# Substitutions in a nanobody designed against a nematode homeobox protein

The target is a homeobox domain-containing protein from Nematoda, possibly one domain of a longer chain. The site is a mostly helical surface with adjoining loops.

Target sequence: MIIQMKQHLSYREDHIVCICEALFQSRDYIGLCKFFDYLSGYDCKKIKHASVLRAHLLYLLIKQRFNDVYHIIENCAFEPQYHSELQDIWWQAHYSELEQTRRKPLGAVEKYRLRKRFPPPFTIWDGQETIYSFKENARKVLTACYSANQYPSAKEKRLIAEKTNLSFLQVSNWFKNRRQRAKSSSTHAHND

Starting nanobody: QVQLVESGGGSVQAGGSLRLSCAASGKTFFTILYGWFRQAPGKEREGVAALQVLKGKTYYADSVKGRFTVSLDNAKNTVYLQMNSLKPEDTALYYCAARNGILAEWPRASNYDYWGQGTQVTVSA

The predicted pose of the binder on its target:
Amino acid sequence: MIIQMKQHLSYREDHIVCICEALFQSRDYIGLCKFFDYLSGYDCKKIKHASVLRAHLLYLLIKQRFNDVYHIIENCAFEPQYHSELQDIWWQAHYSELEQTRRKPLGAVEKYRLRKRFPPPFTIWDGQETIYSFKENARKVLTACYSANQYPSAKEKRLIAEKTNLSFLQVSNWFKNRRQRAKSSSTHAHND
Amino acid sequence: QVQLVESGGGSVQAGGSLRLSCAASGKTFFTILYGWFRQAPGKEREGVAALQVLKGKTYYADSVKGRFTVSLDNAKNTVYLQMNSLKPEDTALYYCAARNGILAEWPRASNYDYWGQGTQVTVSA
């Protein structure tokens, strides 16, 4: 696949994959931002390679586009080797979003409360290899149900839980977290 | 957690130069604010320089502007303080500090999470 850059340069997808992995591993934040700014006008979300997705997540986190971070993590499949780092990115996005809103650093207790309130989604749940296909299926079902009704009844949640092989609490928390992210998607996401 | 180890301190004549290093290790994934502090005997610890790595923003105390430069080697995860035109009043124990987080605003209060042990800099007249 040929990827067209903002300045009409073209890169092969395998080259973008290599660049993204190198930038991510080196934690070259300035280089990462220059590269993804260069890609502006192209939808990198169409490239489903883990190296591109992970670098893109770090870019979005730096740009404080927290709802985009949550969306990608909730809606993409990731191999188990990446789950620990993606959980760190997930929680850092929640910490940074609250810090941005209140303009004050979070303490350890506040971070703990956020981790309990926003547990990692199933796409990055460590140790559940046998449910990778299930995680993807559950995510598709949950997303489709949310699009139809953001406030499911207890009966509807039980049906969703049965269909997805999740607990009632897991389903209930998923909808609660999704609604909260939709509310927190503010006009400030584009002021960068 | 994050560990910080300073090195490069020593004795130098006034007008000389030294380069301090601060090697960061551990869970440094979001360590994006580094600071250099110093404390002379009988005085309170004061900020010397800071680097916010996301946008490359630097800060310097007025007493060191133009003489000191802070920089980062991403590959080595090491922050440097280049100290030129040293004066006897620069004599102090120098500390490296770091803070995790990606706040949009440059932090105003010194609320660093991690601190090194310090390295002594002595400038003789």

Numbering is sequential along each chain rather than by an antibody scheme. All structures and outcomes are computed predictions, untested by experiment.

Initially, the binder's F29 and F30 (CDR1) lie against target residues including F24, L58, L61 and I89. CDR2 meets the target's Y29 and I62, and CDR3 reaches its L61, E99 and P105. Substitutions are always in the binder, and each design modifies the template, the best sequence so far.

Design 1. With F to H at position 29, F to G at 30, G to A at 56 and G to S at 101, the binder is predicted to fall far below the template. No reliable bound structure emerges. Losing both phenylalanines from the hydrophobic target surface around L58 and I89 is a plausible cause, though neither change is isolated.

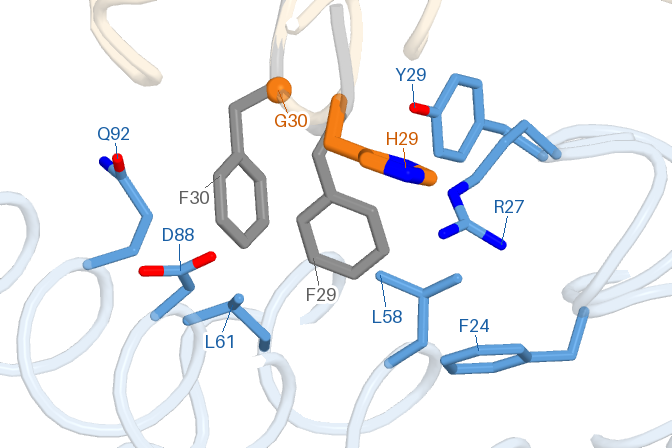
F to H at 29 and F to G at 30, overlaid on the template pose near target F24, L58 and L61, with old side chains gray, new ones orange and target residues blue. Each close-up shows one of several predicted models, with close polar atoms joined by dashes; the text counts only contacts that most of the models share.

Design 2. As long as T to F at position 31, V to Q at 53, G to L at 56 and D to E at 113 are included, the binder is expected to outbind the template. Previously without a stable contact, position 31 now nestles against the target's Y29, L58, L61, I62 and Q92, a largely nonpolar patch suited to a ring. Binder Q53 still meets target Y29, L56 rests on target I30, and the longer E113 forms a salt bridge with target K111. The pose shifts, and binder F29 loses some contacts. All four substitutions carry forward.

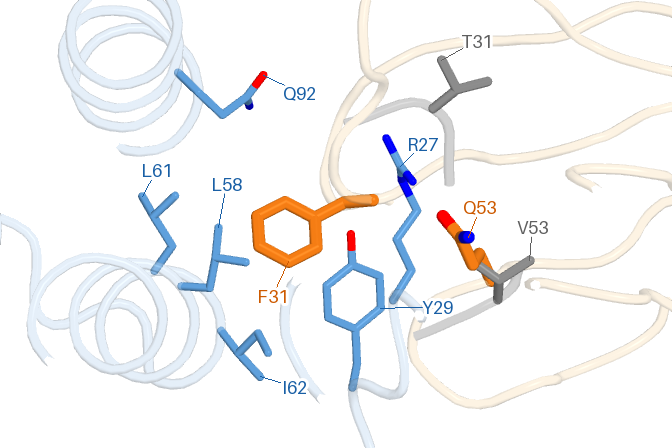
T to F at 31 and V to Q at 53 near target Y29, L58, L61 and I62, with the old binder overlaid on the new pose.

Design 3. The variant with F to L at position 29, F to H at 31, L to M at 56 and N to L at 100 shows greatly reduced predicted binding. Its placement is uncertain. The more polar histidine may suit the nonpolar patch poorly.

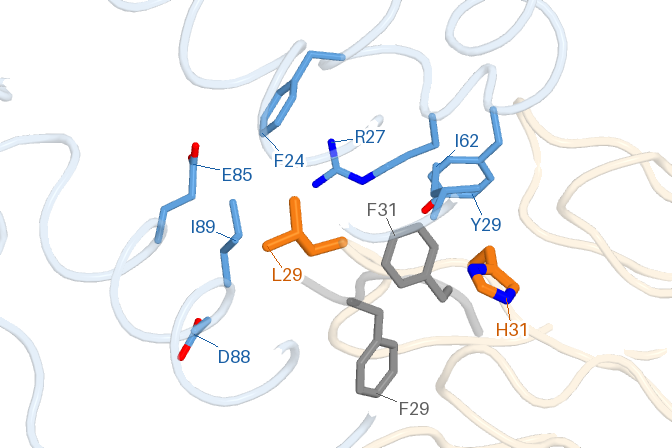
F to H at 31 and F to L at 29 near target F24, Y29 and I62.

Design 4. For K to R at position 27, F to P at 30, G to Y at 101 and E to G at 113, predicted binding drops sharply. No dependable pose remains. Proline removes the ring that met the target's F24, L58 and I89, and glycine cannot pair with its K111. Either loss could contribute.

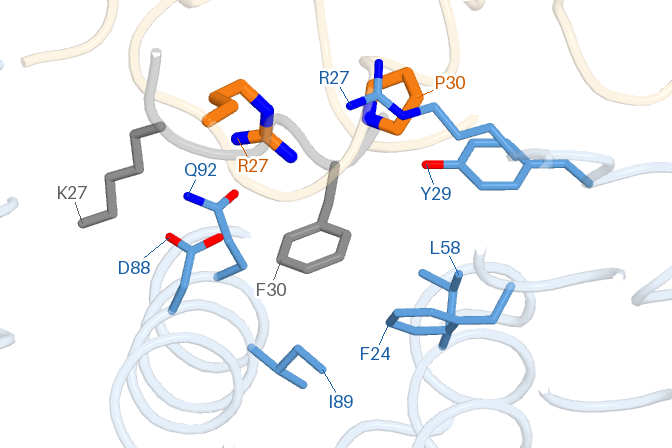
F to P at 30 and K to R at 27 near target F24, L58, D88 and I89.

Design 5. Swapped into the template, Q to F at position 53 and R to V at 99 severely impair modelled binding. The complex is not reliably placed. Valine cannot replace the salt bridge from binder R99 to target E99, and phenylalanine may crowd target Y29.

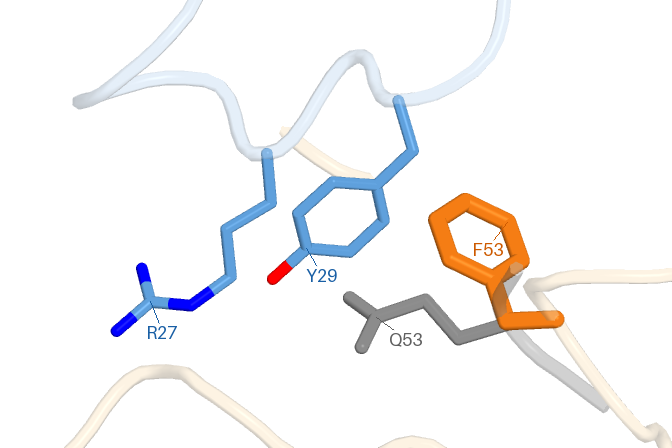
Q to F at 53, overlaid on the template pose near target R27 and Y29.

Design 6. Carrying K to D at position 55 and E to V at 105, the binder is predicted to interact more strongly than the template. Valine settles against the target's P105, a nonpolar ring that the glutamate did not engage steadily. Position 55 only grazes target I30 before and after, while binder N100 gains a backbone hydrogen bond to target K111. Both substitutions are kept.

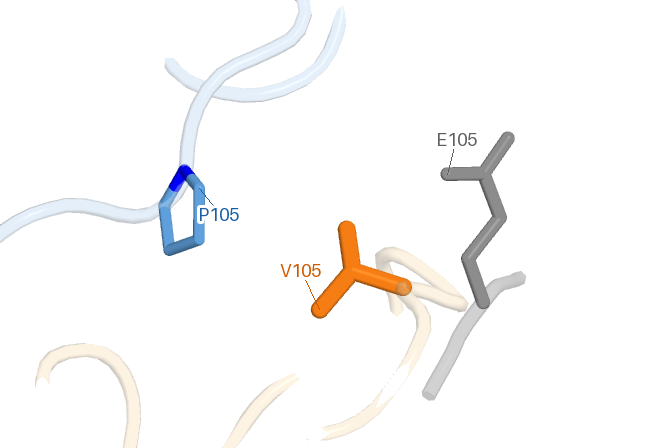
E to V at 105 beside target P105.

Design 7. With F to I at position 31 and R to D at 99, the binder is predicted to underperform the template by far. Neither new residue holds a steady contact. Isoleucine apparently cannot span the patch the ring covered, and aspartate replaces the partner of target E99 with a like charge.

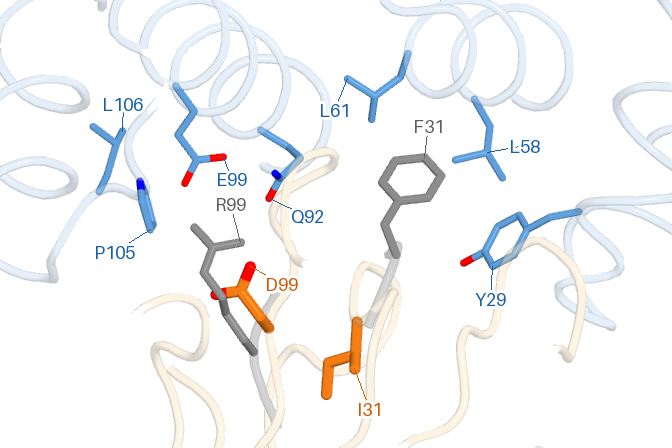
F to I at 31 and R to D at 99 near target Y29, L61, E99 and P105.

Design 8. When F to Y at position 31 and L to F at 103 are included, expected binding trails the template. Tyrosine hydrogen-bonds to the backbone of target I62 but gives up the target's Y29 and Q92, suggesting that its hydroxyl repositions the ring. Binder F103 adds target R103 to the leucine's contacts, with no net benefit for the pair.

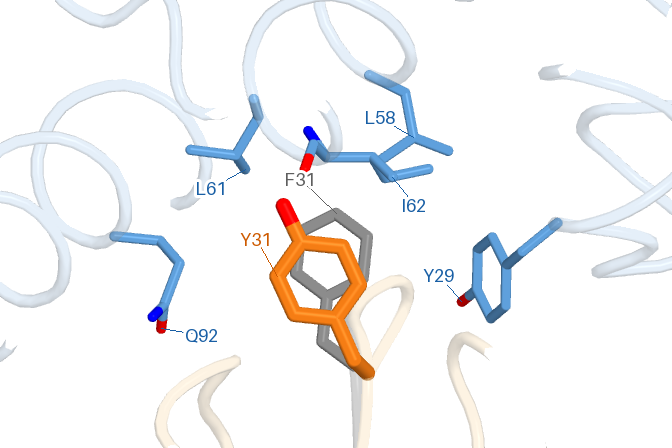
F to Y at 31 near target Y29, L61, I62 and Q92.

Design 9. The variant with D to Q at position 55 and L to F at 103 shows much weaker predicted binding. Glutamine brushes the target's I62 and Q64 instead of I30. As in design 8, F103 reaches target R103, while binder F30 loses target R27 and binder N100 loses its hydrogen bond to target Q92. The larger ring may disturb the fit elsewhere.

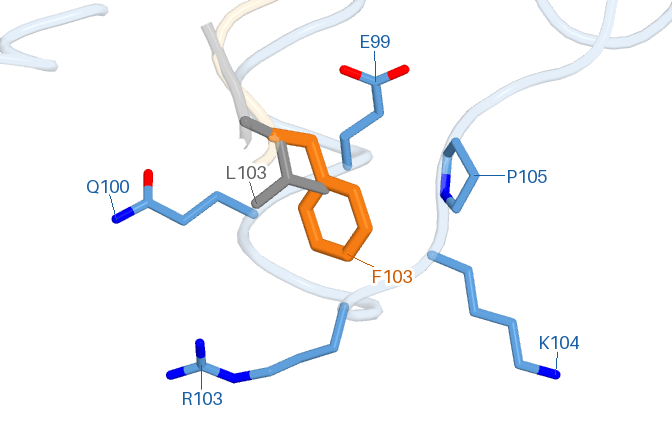
L to F at 103 near target E99, R103, K104 and P105.

Design 10. For K to Y at position 27, L to V at 54, D to V at 55 and I to H at 102, computed binding falls steeply. Tyrosine forfeits the salt bridge to target D88, a possible cause, and V55 has no lasting contact. Binder V54 retains the target's Y29 and I62, while H102 keeps its L61 and adds S96.

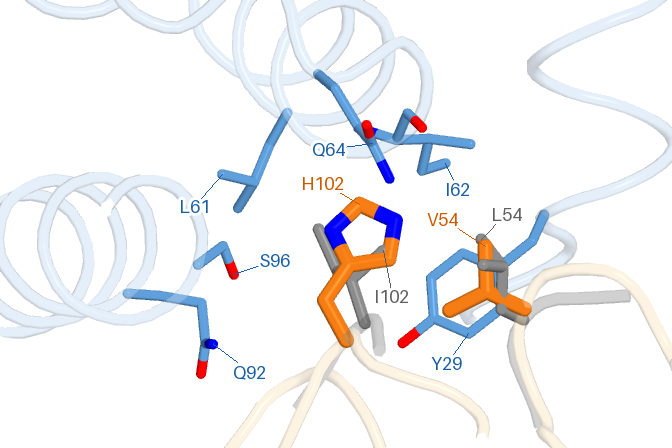
I to H at 102 and L to V at 54 near target Y29, L61, I62 and S96.

Design 11. Introduced into the template, K to R at position 27 and L to P at 103 weaken predicted binding. Arginine preserves the bridge to target D88 and adds hydrogen bonds to target S84. Proline, however, only skims target P105, where leucine lay along the target's E99, K104 and P105. That loss may outweigh the gain.

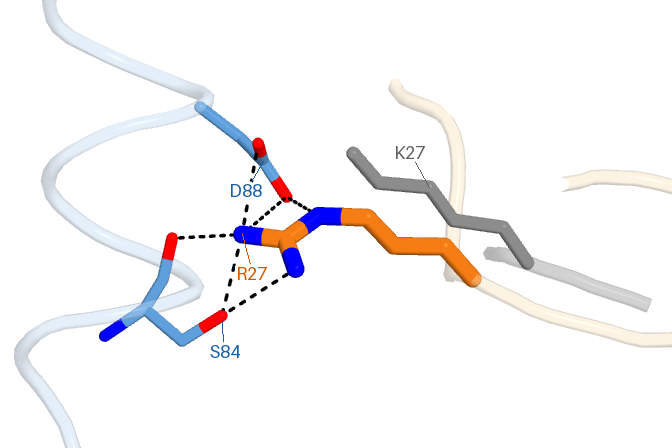
K to R at 27 beside target S84 and D88.

Design 12. Carrying D to G at position 55 and L to K at 56, the binder forms a weaker modelled interaction than the template. Both positions disengage from target I30, whose hydrocarbon side chain probably suits leucine better than lysine.

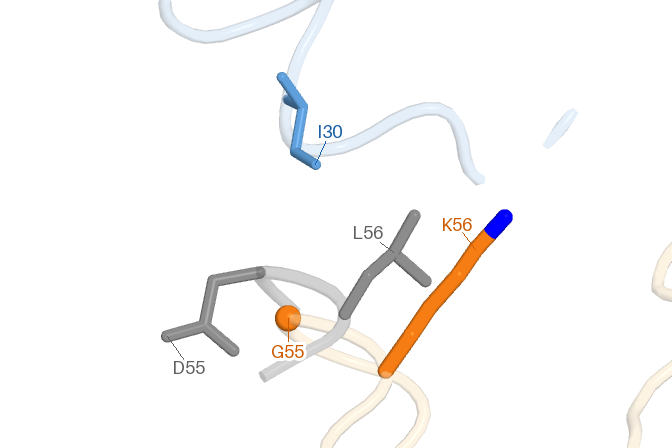
D to G at 55 and L to K at 56 beside target I30.

Design 13. With T to V at position 28, F to I at 29, N to D at 100 and I to M at 102, the binder is predicted to roughly match the template. Binder positions 28 and 29 touch the target only lightly before and after, so the ring at 29 seems dispensable in this pose. Binder D100 loses the hydrogen bond to target Q92, while M102 extends from target L61 to I62 as well. The template is retained.

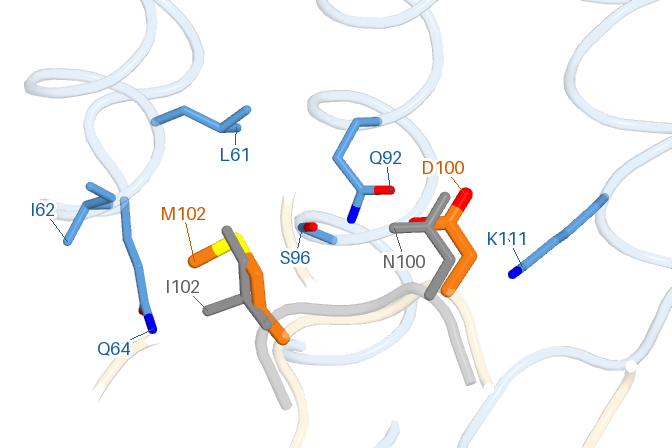
I to M at 102 and N to D at 100 near target L61, I62, Q92 and K111.

Design 14. When L to S at position 54 and N to D at 111 are included, the binder is expected to surpass the template. Serine loosens contact with the target's Y29 and I62, but binder I102 now reaches I62 and binder R99 hydrogen-bonds to the backbone of target L106. Position 111 stays against target P105. Other contacts are lost, so the interface does not clearly explain the gain. Both substitutions carry forward.

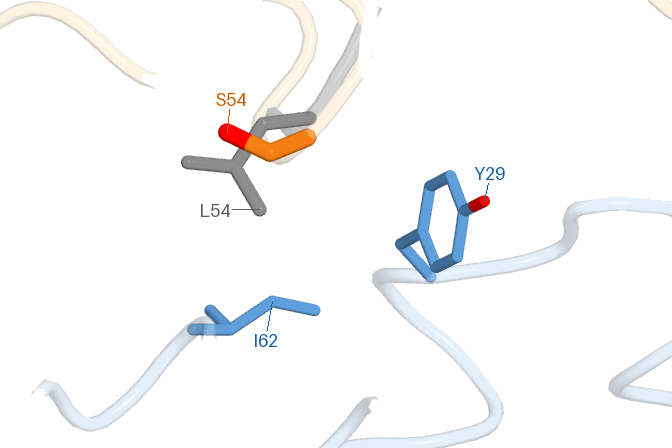
L to S at 54 beside target Y29 and I62.

Design 15. The variant with N to D at position 100 and P to S at 107 shows sharply reduced computed binding. Position 100 is marginal, and 107 has no stable contact either way, yet binder F30 loses the target's F24, R27 and E85. The proline may help by shaping CDR3.

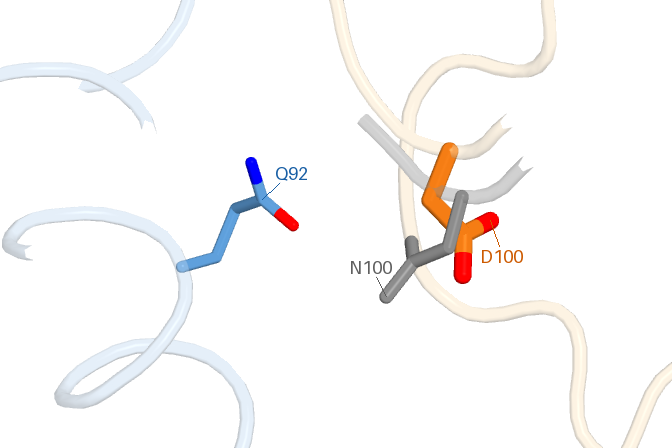
N to D at 100 beside target Q92.

Design 16. For T to P at position 28, F to L at 30, I to T at 102 and E to D at 113, predicted binding goes down. Position 28 remains peripheral. Binder L30 keeps the target's L58 and I89 but not F24 or E85, T102 leaves target I62, and the shorter D113 loses the bridge to target K111. Reduced reach is a plausible common cause.

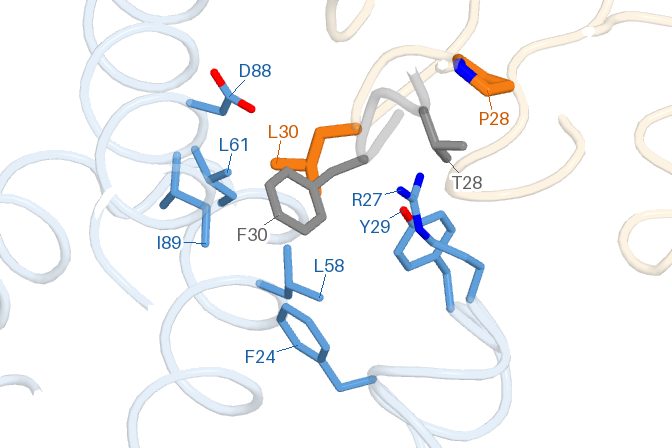
F to L at 30 and T to P at 28 near target F24, R27, L58 and I89.

Design 17. Placed in the template, N to D at position 100 and R to E at 108 leave predicted binding about the same. Position 100 still skims the target's Q92 and K111, and 108 makes no steady contact. Tolerance of D100 here points to the proline substitution as the likelier problem in design 15. Neither change is kept.

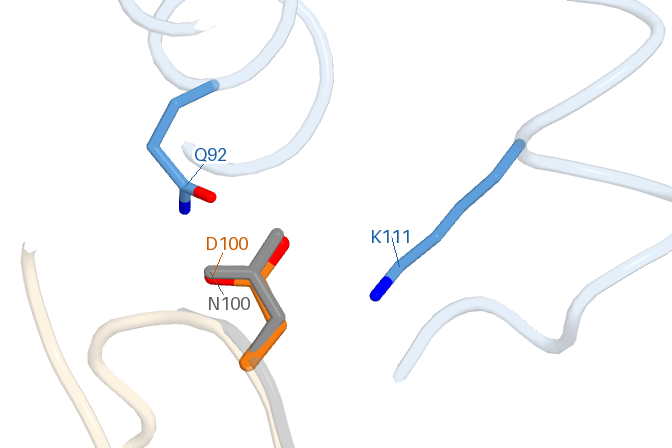
N to D at 100 near target Q92 and K111.

Design 18. Carrying F to L at position 30, F to K at 31, S to G at 54 and D to L at 111, the binder is predicted to bind far more weakly than the template. No trustworthy pose results. Both rings are removed, and lysine would bring a charge to the nonpolar target patch around L58, L61 and I62, probably at considerable cost.

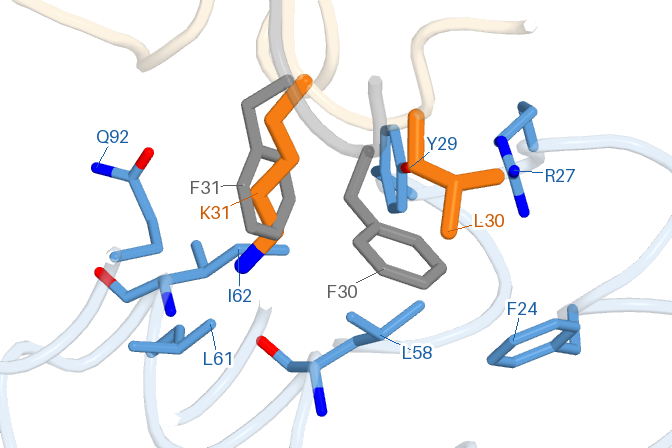
F to L at 30 and F to K at 31, overlaid on the template pose near target F24, Y29, L58 and I62.

Design 14 is the best overall, combining the substitutions of designs 2, 6 and 14. It is predicted to bind far better than the starting nanobody, with a confidently modelled interface.

Final sequence: QVQLVESGGGSVQAGGSLRLSCAASGKTFFFILYGWFRQAPGKEREGVAALQQSDLKTYYADSVKGRFTVSLDNAKNTVYLQMNSLKPEDTALYYCAARNGILAVWPRASDYEYWGQGTQVTVSA

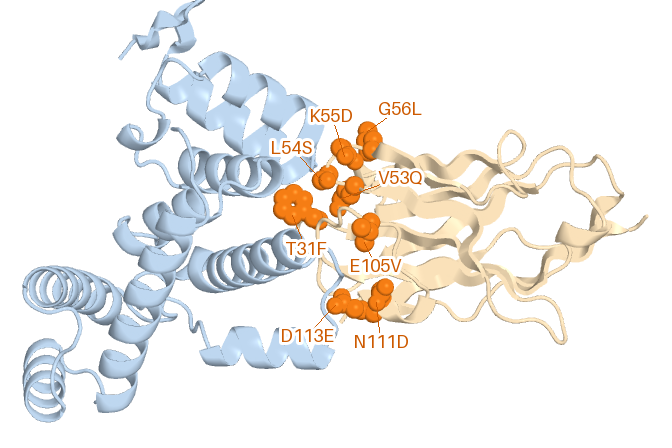
The final complex, with the target pale blue, the binder pale orange and side chains that differ from the start as orange spheres.

The predictions favor phenylalanines at binder positions 30 and 31, covering the target's F24, Y29, L58, L61, I62 and I89. Around them, they favor aliphatic side chains: L56 on target I30, I102 on target I62, and L103 and V105 on target P105. Complementary charges complete the interface, with binder K27, R99 and E113 paired to target D88, E99 and K111, respectively. The binder's Q53, S54, D55 and D111 belong to improved designs, though their individual contributions are unresolved, and positions 28, 29, 100 and 108 appear to tolerate some change in the later pose.

The predictions argue against replacing either central phenylalanine, even with tyrosine at 31, breaking the salt bridges, putting phenylalanine or proline at 103, or removing the binder's P107. Because every design combines substitutions, these preferences remain inferences.